Designing a minibinder against a UPF0223 protein

A tyrosine sits in the opening loop of our target, a UPF0223 protein from Bacillota, offering an aromatic ring and a hydroxyl group. Nearby runs a helix with isoleucines toward one end and polar residues toward the other.

The target sequence is: MYDYPLDPSWSIDEITTVIALYNAVEKAYEGGIARHEFMNAYRAFTAIVDSQAMQKQLDRAFEKASSYSIYKVFKEAQKGVEWIQL

The starting binder, a 92-residue miniprotein, is: MAGAPLSEEEKEEIIKVFQAARRLFKEYVEELERHGEEANLSEAEAWLELVEEALSGDPAKKYTPNTLRLLARMMKEQGAEFEEHLKELRAQ

Predicted structure:
């Protein structure tokens, strides 16, 4: 039983990319993360999941499982802060 | 909220899962190489690389509690699939 959304059609490289994003978002809420580290994970994620509709669907599913919003962390990163901590 | 802290006991259990997965994944890669199973080799090597990276240093400093729990579940599930195929290869 896995709470976090993972698409069974993803290759291991895609899964690893998405897990890196999940980890980065969790860090932002739980202790902070450098902006560049989050943005690297986010950009790699959007290269894999390049549909905005799918990105939003995944964000909603991840928030349901984790209570954390990928979008909110991204908005913090867009503010230009060097250390993201929600 | 979702990320309950890891007890020392849970951390040790997760590390044991990673270590067992590393041993199995190494064995599977070697068996794939012996059988010339190139279609499966790239994926198996990527899984081995993942678990080796997770074990480099202190996994609890690299990953949040929930990511560690997720990785442990993934290693167990993928390990079961690889172990089943490993058994089939050895029966050939």
């Amino acid at each position: 039983m896995y709470d976090y959304p993972l698409d069974p059609s993803w290759s291991i490289d895609e899964i690893t990319t998405v897990i890196a994003l999940y980890n980065a978002v969790e860090k932002a809420y739980e202790g902070g993360i450098a902006r560049h580290e989050f943005m690297n994970a986010y950009r790699a994620f959007t290269a894999i999941v390049d549909s905005q509709a799918m990105q939003k669907q995944l964000d909603r599913a991840f928030e349901k499982a984790s209570s954390y919003s990928i979008y909110k962390v991204f908005k913090e990163a867009q503010k230009g802060v060097e250390w993201i901590q929600l | 909220m979702a990320g309950a802290p890891l007890s020392e006991e849970e951390k040790e259990e997760i590390i044991k899962v990673f270590q067992a997965a590393r041993r199995l994944f190494k064995e599977y890669v070697e068996e794939l190489e012996r059988h010339g199973e190139e279609a499966n080799l790239s994926e198996a090597e990527a899984w081995l690389e993942l678990v080796e990276e997770a074990l480099s240093g202190d996994p609890a400093k690299k990953y949040t509690p929930n990511t560690l729990r997720l990785l442990a579940r993934m290693m167990k599930e993928q390990g079961a699939e690889f172990e089943e195929h490993l058994k089939e290869l050895r029966a050939q």

Every structure and binding outcome here is computed, not measured. Substitutions are always in the binder, and each mutant is compared with the template, the best design so far.

At the outset, the binder's third helix lies against the target's Tyr4, that loop tyrosine, and its Leu6, Ile15 and Ile19. The binder's Thr64 and Thr67 hydrogen-bond to the target's Asn23 and Glu26, while its Ala46 and Trp47, on the second helix, rest on the target's Ile12.

Should Lys62Arg/Asn66Ile be avoided? Prediction: yes, binding drops sharply. In the template, the backbone of loop residue Lys62 hydrogen-bonds to the target's Asn23, and Asn66, on the third helix, both bonds to and leans on the target's Tyr4. The mutant has no reliable docked arrangement. Isoleucine lacks a polar side chain, but this pair cannot separate the two substitutions.

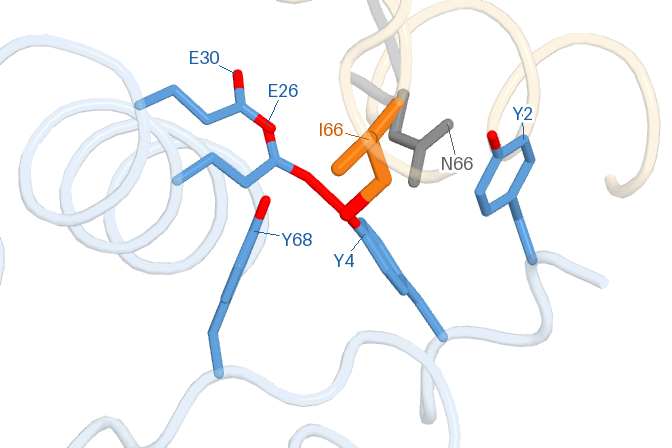
Asn66Ile near the target's Tyr4 and Glu26, with the old side chain gray, the new one orange and target residues blue. Only one of the repeated predictions is pictured each time, with dashes for its possible hydrogen bonds; a bond that most other predictions lack is treated as absent in the text.

What verdict describes the binding consequence of Asn66Asp? Prediction: decline, and a large one. Again no trustworthy complex emerges. Aspartate keeps asparagine's shape but exchanges a hydrogen-bond donor for a negative charge, which may disturb the bond to the target's Tyr4 or repel its Glu26.

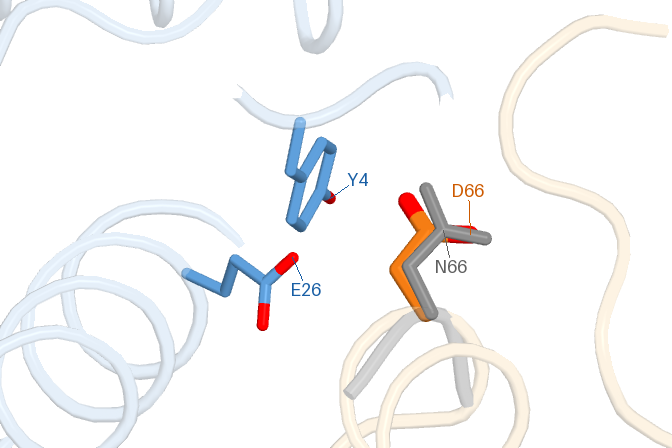
Asn66Asp laid onto the template's pose, with the target's Tyr4 and Glu26.

May I ask whether Met1Tyr/Glu77Tyr favors binding? Prediction: no, it is strongly unfavorable. The binder's first residue only grazes the target around Ser67 and Tyr68, before and after, and position 77 on the third helix makes no lasting contact either way. The contacts do not explain the loss.

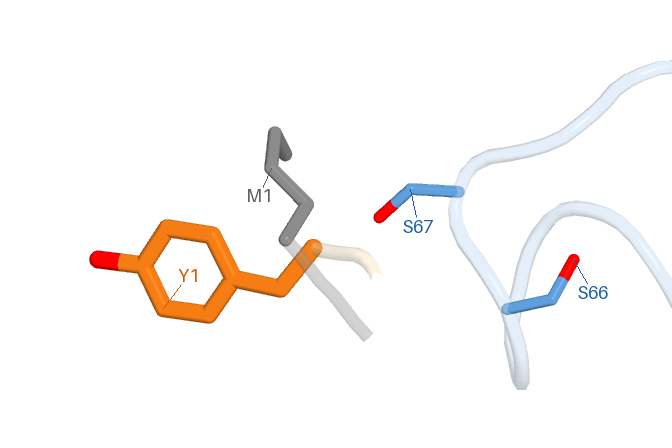
Met1Tyr with the target's Ser66 and Ser67.

If Met1Ser/Gly3Ser were adopted, would it be worth keeping? Prediction: yes, binding improves. In the binder's opening loop, Gly3 merely brushes the target, whereas Ser3 hydrogen-bonds to the target's Glu30. Position 1 stays marginal, and the binder's Thr64 loses its side-chain bond to the target's Asn23. A hydroxyl meeting a carboxylate plausibly explains the gain, though neither substitution is tested alone. This mutant becomes the template.

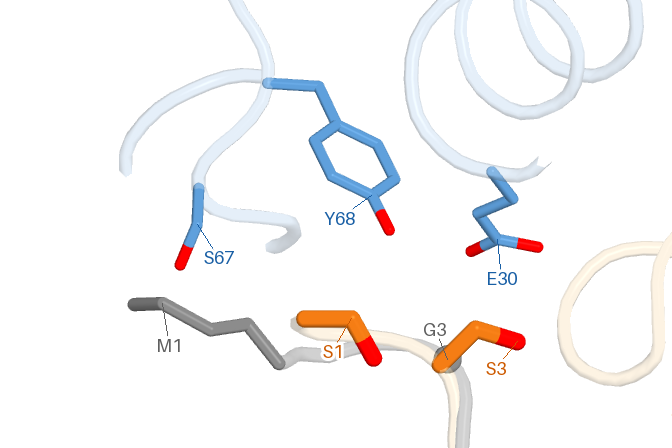
Gly3Ser and Met1Ser with the target's Glu30, Ser67 and Tyr68.

Does Leu70Asn/Met75Phe confer improved recognition of the target? Prediction: yes, recognition improves. Both positions lie on the third helix. Leu70 nestles against the target's Tyr4, Leu6 and Ile19; Asn70 keeps the Tyr4 contact and hydrogen-bonds to the backbone of the target's Tyr2 and Tyr4. Position 75 has no regular contact with either side chain.

The neighbors respond too: the binder's Asn66 now bonds to the backbone of target Tyr2, its Thr67 backbone to target Tyr4, and its Thr64 again to target Asn23. An amide both donates and accepts hydrogen bonds, so it may suit exposed loop backbone, although Phe75 could contribute indirectly. Both substitutions join the template.

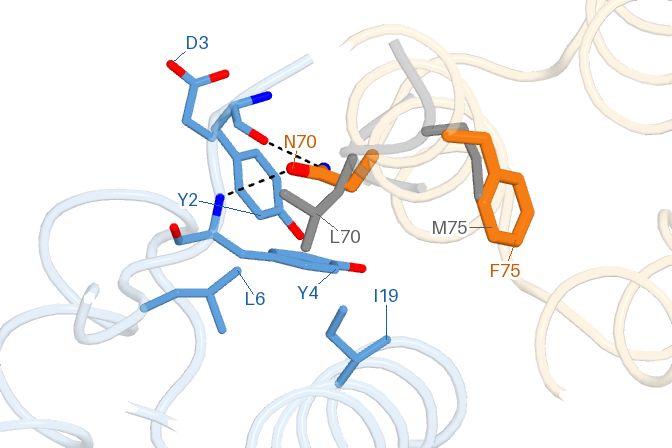
Leu70Asn and Met75Phe with the target's Tyr2, Asp3, Tyr4, Leu6 and Ile19.

Should we steer clear of Ser3Lys/Asn70Met? Prediction: yes, binding falls steeply. Lys3 rests on the target's Tyr68, giving up serine's bonds to that residue and to the target's Glu30. Met70 touches the target's Asp3 and Tyr4 without bonding to the loop backbone. Either exchange of hydrogen bonds for packing could be responsible.

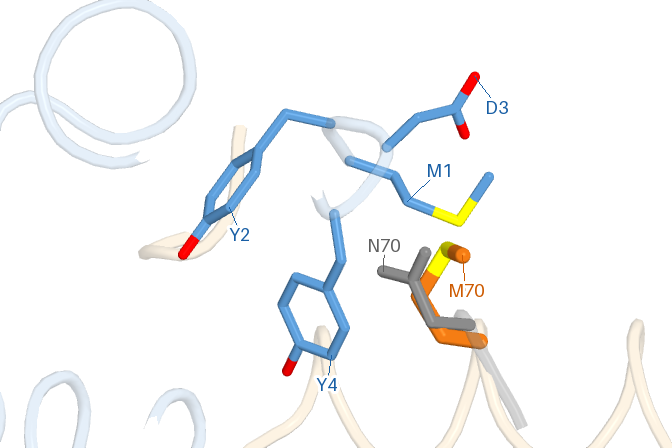
Asn70Met with the target's Met1, Tyr2, Asp3 and Tyr4.

What does Thr64Tyr/Asn70Ser do to binding? Prediction: decline, a severe one. The template's Thr64, in the loop before the third helix, bonds to the target's Asn23 and Glu26 and fits against its Lys27. The mutant cannot be placed with confidence. Tyrosine may be too bulky here, and serine too short to replace Asn70's backbone bonds.

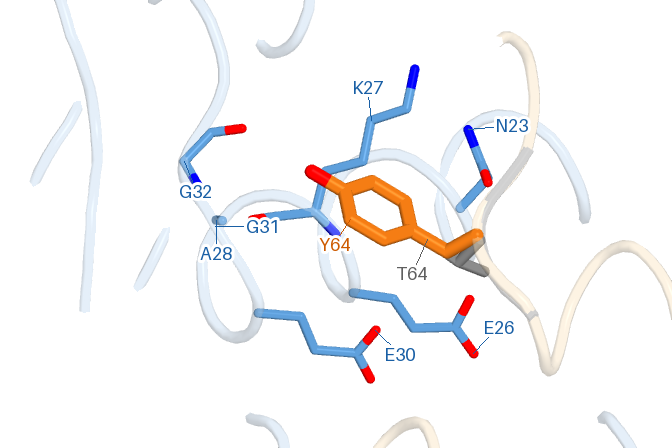
Thr64Tyr laid onto the template's pose, with the target's Asn23, Glu26, Lys27 and Glu30.

Could you say whether Ala46Lys/Thr67Leu is a favorable change? Prediction: no, it is very unfavorable. Lys46 touches the target's Ile12, as alanine does. On the third helix, Leu67 lies against the target's Tyr4, Ile19 and Asn23, but threonine's hydrogen bonds to Tyr4, Asn23 and Glu26 vanish, and neighboring contacts shift. The missing hydroxyl is a likely cause, though the lysine may share the blame.

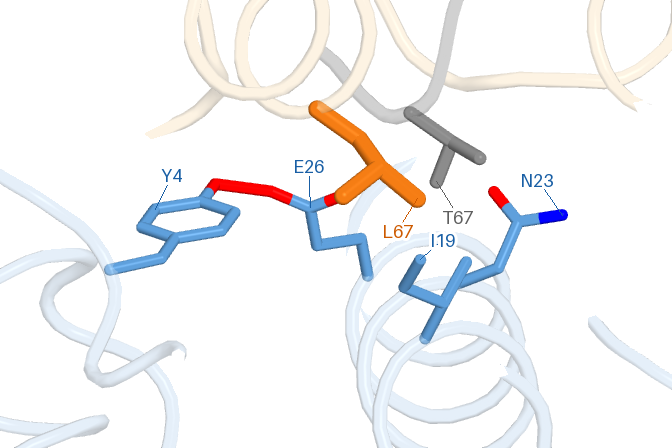
Thr67Leu with the target's Tyr4, Ile19, Asn23 and Glu26.

Would Lys62Arg alone be worth keeping? Prediction: not especially; binding barely changes. Lys62 now bonds through its backbone to the target's Lys27, and Arg62 keeps that bond while adding another backbone bond to the target's Asn23. Since the main chain does the work, either basic side chain apparently serves. That casts suspicion on Asn66Ile in the first mutant, although the template has since changed. Lysine stays.

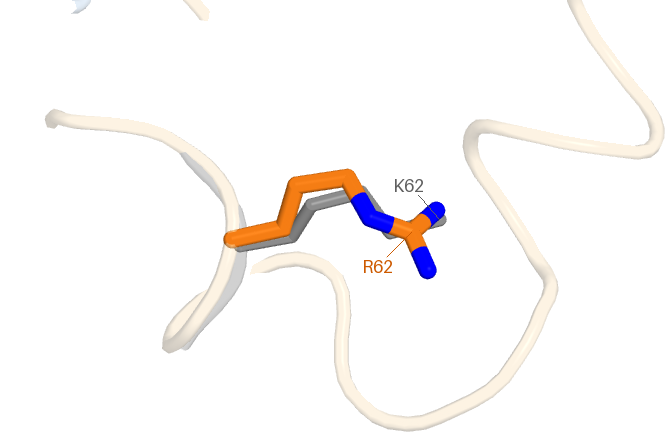
Lys62Arg, with no target residue close enough to be drawn.

Does Tyr63Ile/Asn66Glu improve recognition? Prediction: no, recognition worsens greatly. Loop residue Tyr63 hardly reaches the target's Asn23, while Asn66 rests on the target's Tyr2 and bonds to its backbone. No dependable complex is found for the mutant. Like isoleucine and aspartate, glutamate lacks asparagine's amide, which may be the common thread, though losing Tyr63 could also matter.

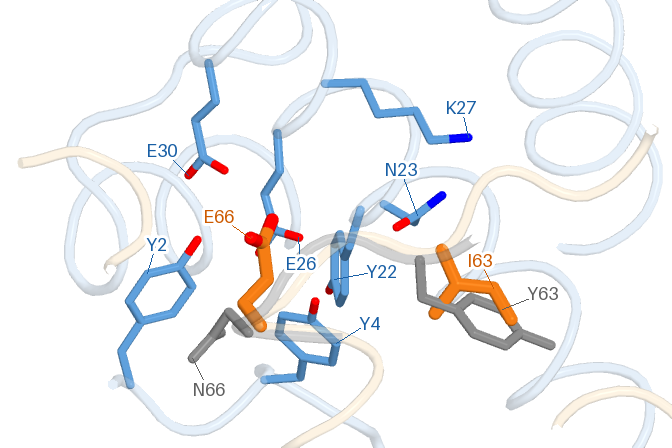
Asn66Glu and Tyr63Ile laid onto the template's pose, with the target's Tyr2, Tyr4, Asn23 and Glu26.

Is Ala60Glu one to avoid? Prediction: not necessarily; it is about neutral. Neither side chain at this loop position holds a contact with the target, so the added charge probably has little to act on. The template keeps alanine.

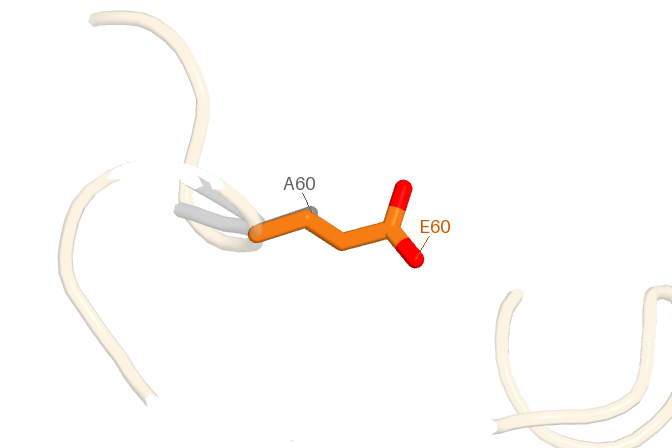
Ala60Glu, with no target residue near enough to appear.

Which verdict sums up the effect of Met74Leu on binding? Prediction: improvement. On the third helix, Met74 leans on the target's Ile19, whereas Leu74 meets the target's Leu6. The contact stays hydrophobic, and the branched, less flexible leucine may fit this patch better. This substitution, made alone, enters the template.

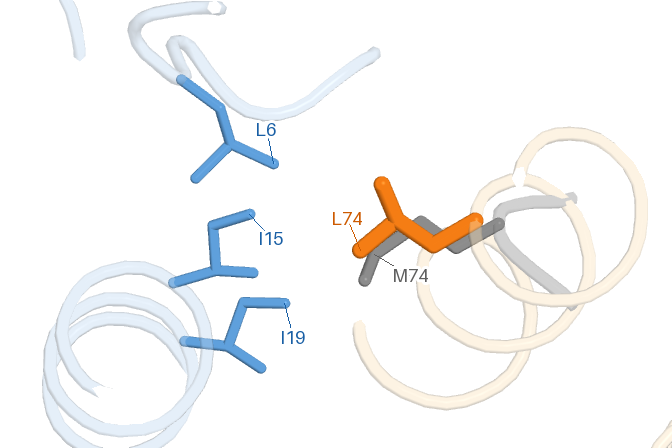
Met74Leu with the target's Leu6, Ile15 and Ile19.

Might I ask whether Thr67Val is favorable for binding? Prediction: no, it is unfavorable. Valine has nearly threonine's shape, with a methyl in place of the hydroxyl. It keeps the backbone bond to the target's Tyr4 but loses the side-chain bonds to the target's Tyr4, Asn23 and Glu26. The binder's Thr64 also loses its side-chain bond to target Asn23, and its Leu71 leaves target Ile19. Small gains elsewhere do not compensate, suggesting that the hydroxyl itself matters.

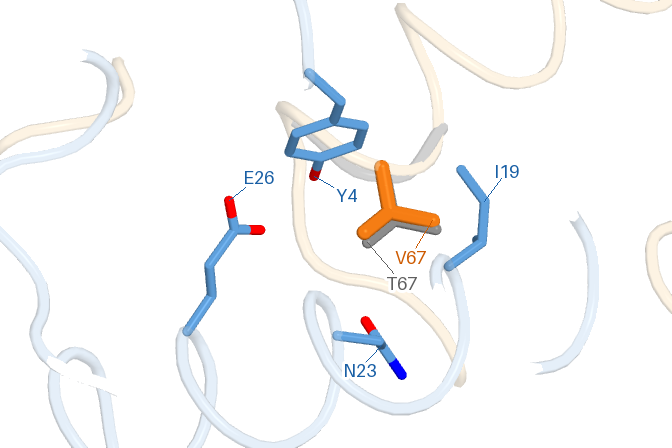
Thr67Val with the target's Tyr4, Ile19, Asn23 and Glu26.

If we adopted Thr64Phe/Asn70Trp, would it earn its place? Prediction: no, binding declines heavily. Phe64 keeps the backbone bond to the target's Asn23 and lies against its Glu26 and Glu30, but threonine's side-chain bonds are gone. Trp70 reaches the target's Ile19 while forfeiting the bonds to the loop backbone, and the binder's Ser3 loses its bond to target Glu30. Aromatic bulk seems a poor substitute for these polar links, though the cost cannot be divided between positions.

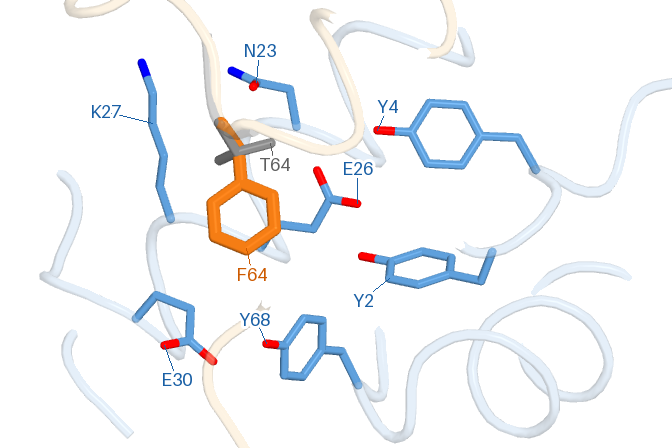
Thr64Phe with the target's Asn23, Glu26, Lys27 and Glu30.

Does Ala46Ile give better recognition of the target? Prediction: no, recognition worsens. Both side chains touch the target's Ile12, and the mutant even adds contacts, from the binder's Leu50 to target Thr16 and from its Leu74 to target Ile15. These do not explain the decline; perhaps a larger residue at position 46 strains the fit.

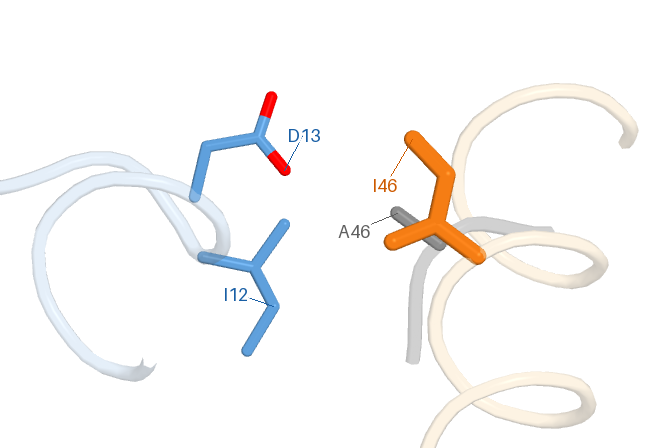
Ala46Ile with the target's Ile12 and Asp13.

Should Asn70Lys/Leu74Gly be avoided? Prediction: yes, binding drops a long way, and no credible docked arrangement remains. Lysine removes the amide that bonds to the backbone of the target's Tyr2 and Tyr4. Glycine removes the side chain resting on the target's Leu6 and tends to weaken helices. Either could account for the result.

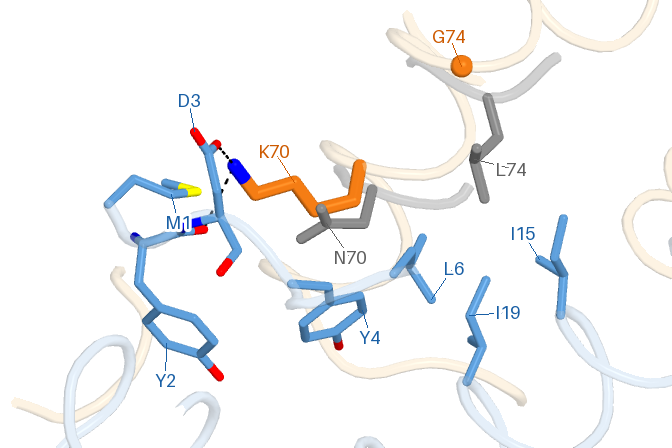
Asn70Lys and Leu74Gly with the target's Tyr2, Asp3, Tyr4 and Leu6.

The best design overall carries Met1Ser/Gly3Ser/Leu70Asn/Met74Leu/Met75Phe. It is predicted to bind far better than the starting design, with a confidently modelled interface.

Its sequence is: SASAPLSEEEKEEIIKVFQAARRLFKEYVEELERHGEEANLSEAEAWLELVEEALSGDPAKKYTPNTLRNLARLFKEQGAEFEEHLKELRAQ

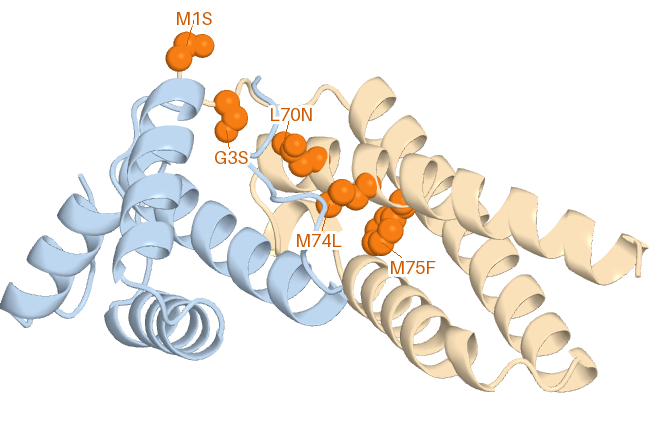
The whole final complex, with the target pale blue, the binder pale orange and side chains that differ from the start as orange spheres.

So what does this target want? The predictions favor small polar side chains at the center: threonines at binder positions 64 and 67 for the target's Asn23 and Glu26, and asparagines at 66 and 70 for the backbone of its opening loop. Single substitutions support Asn66 and Thr67 directly, while the case for Thr64 and Asn70 rests on paired ones, as does that for Ser3 beside the target's Glu30.

Around this center, the modelled binder places Leu74 on target Leu6, Leu71 on target Ile19, and Ala46 and Trp47 on target Ile12. Its Arg73, never varied, forms a salt bridge with target Asp3. Positions 60 and 62 tolerate the substitutions tried. The predictions argue against acidic residues at 66, larger residues at 46, and trading the central hydroxyls and amides for greasy or bulky side chains, even when new packing appears.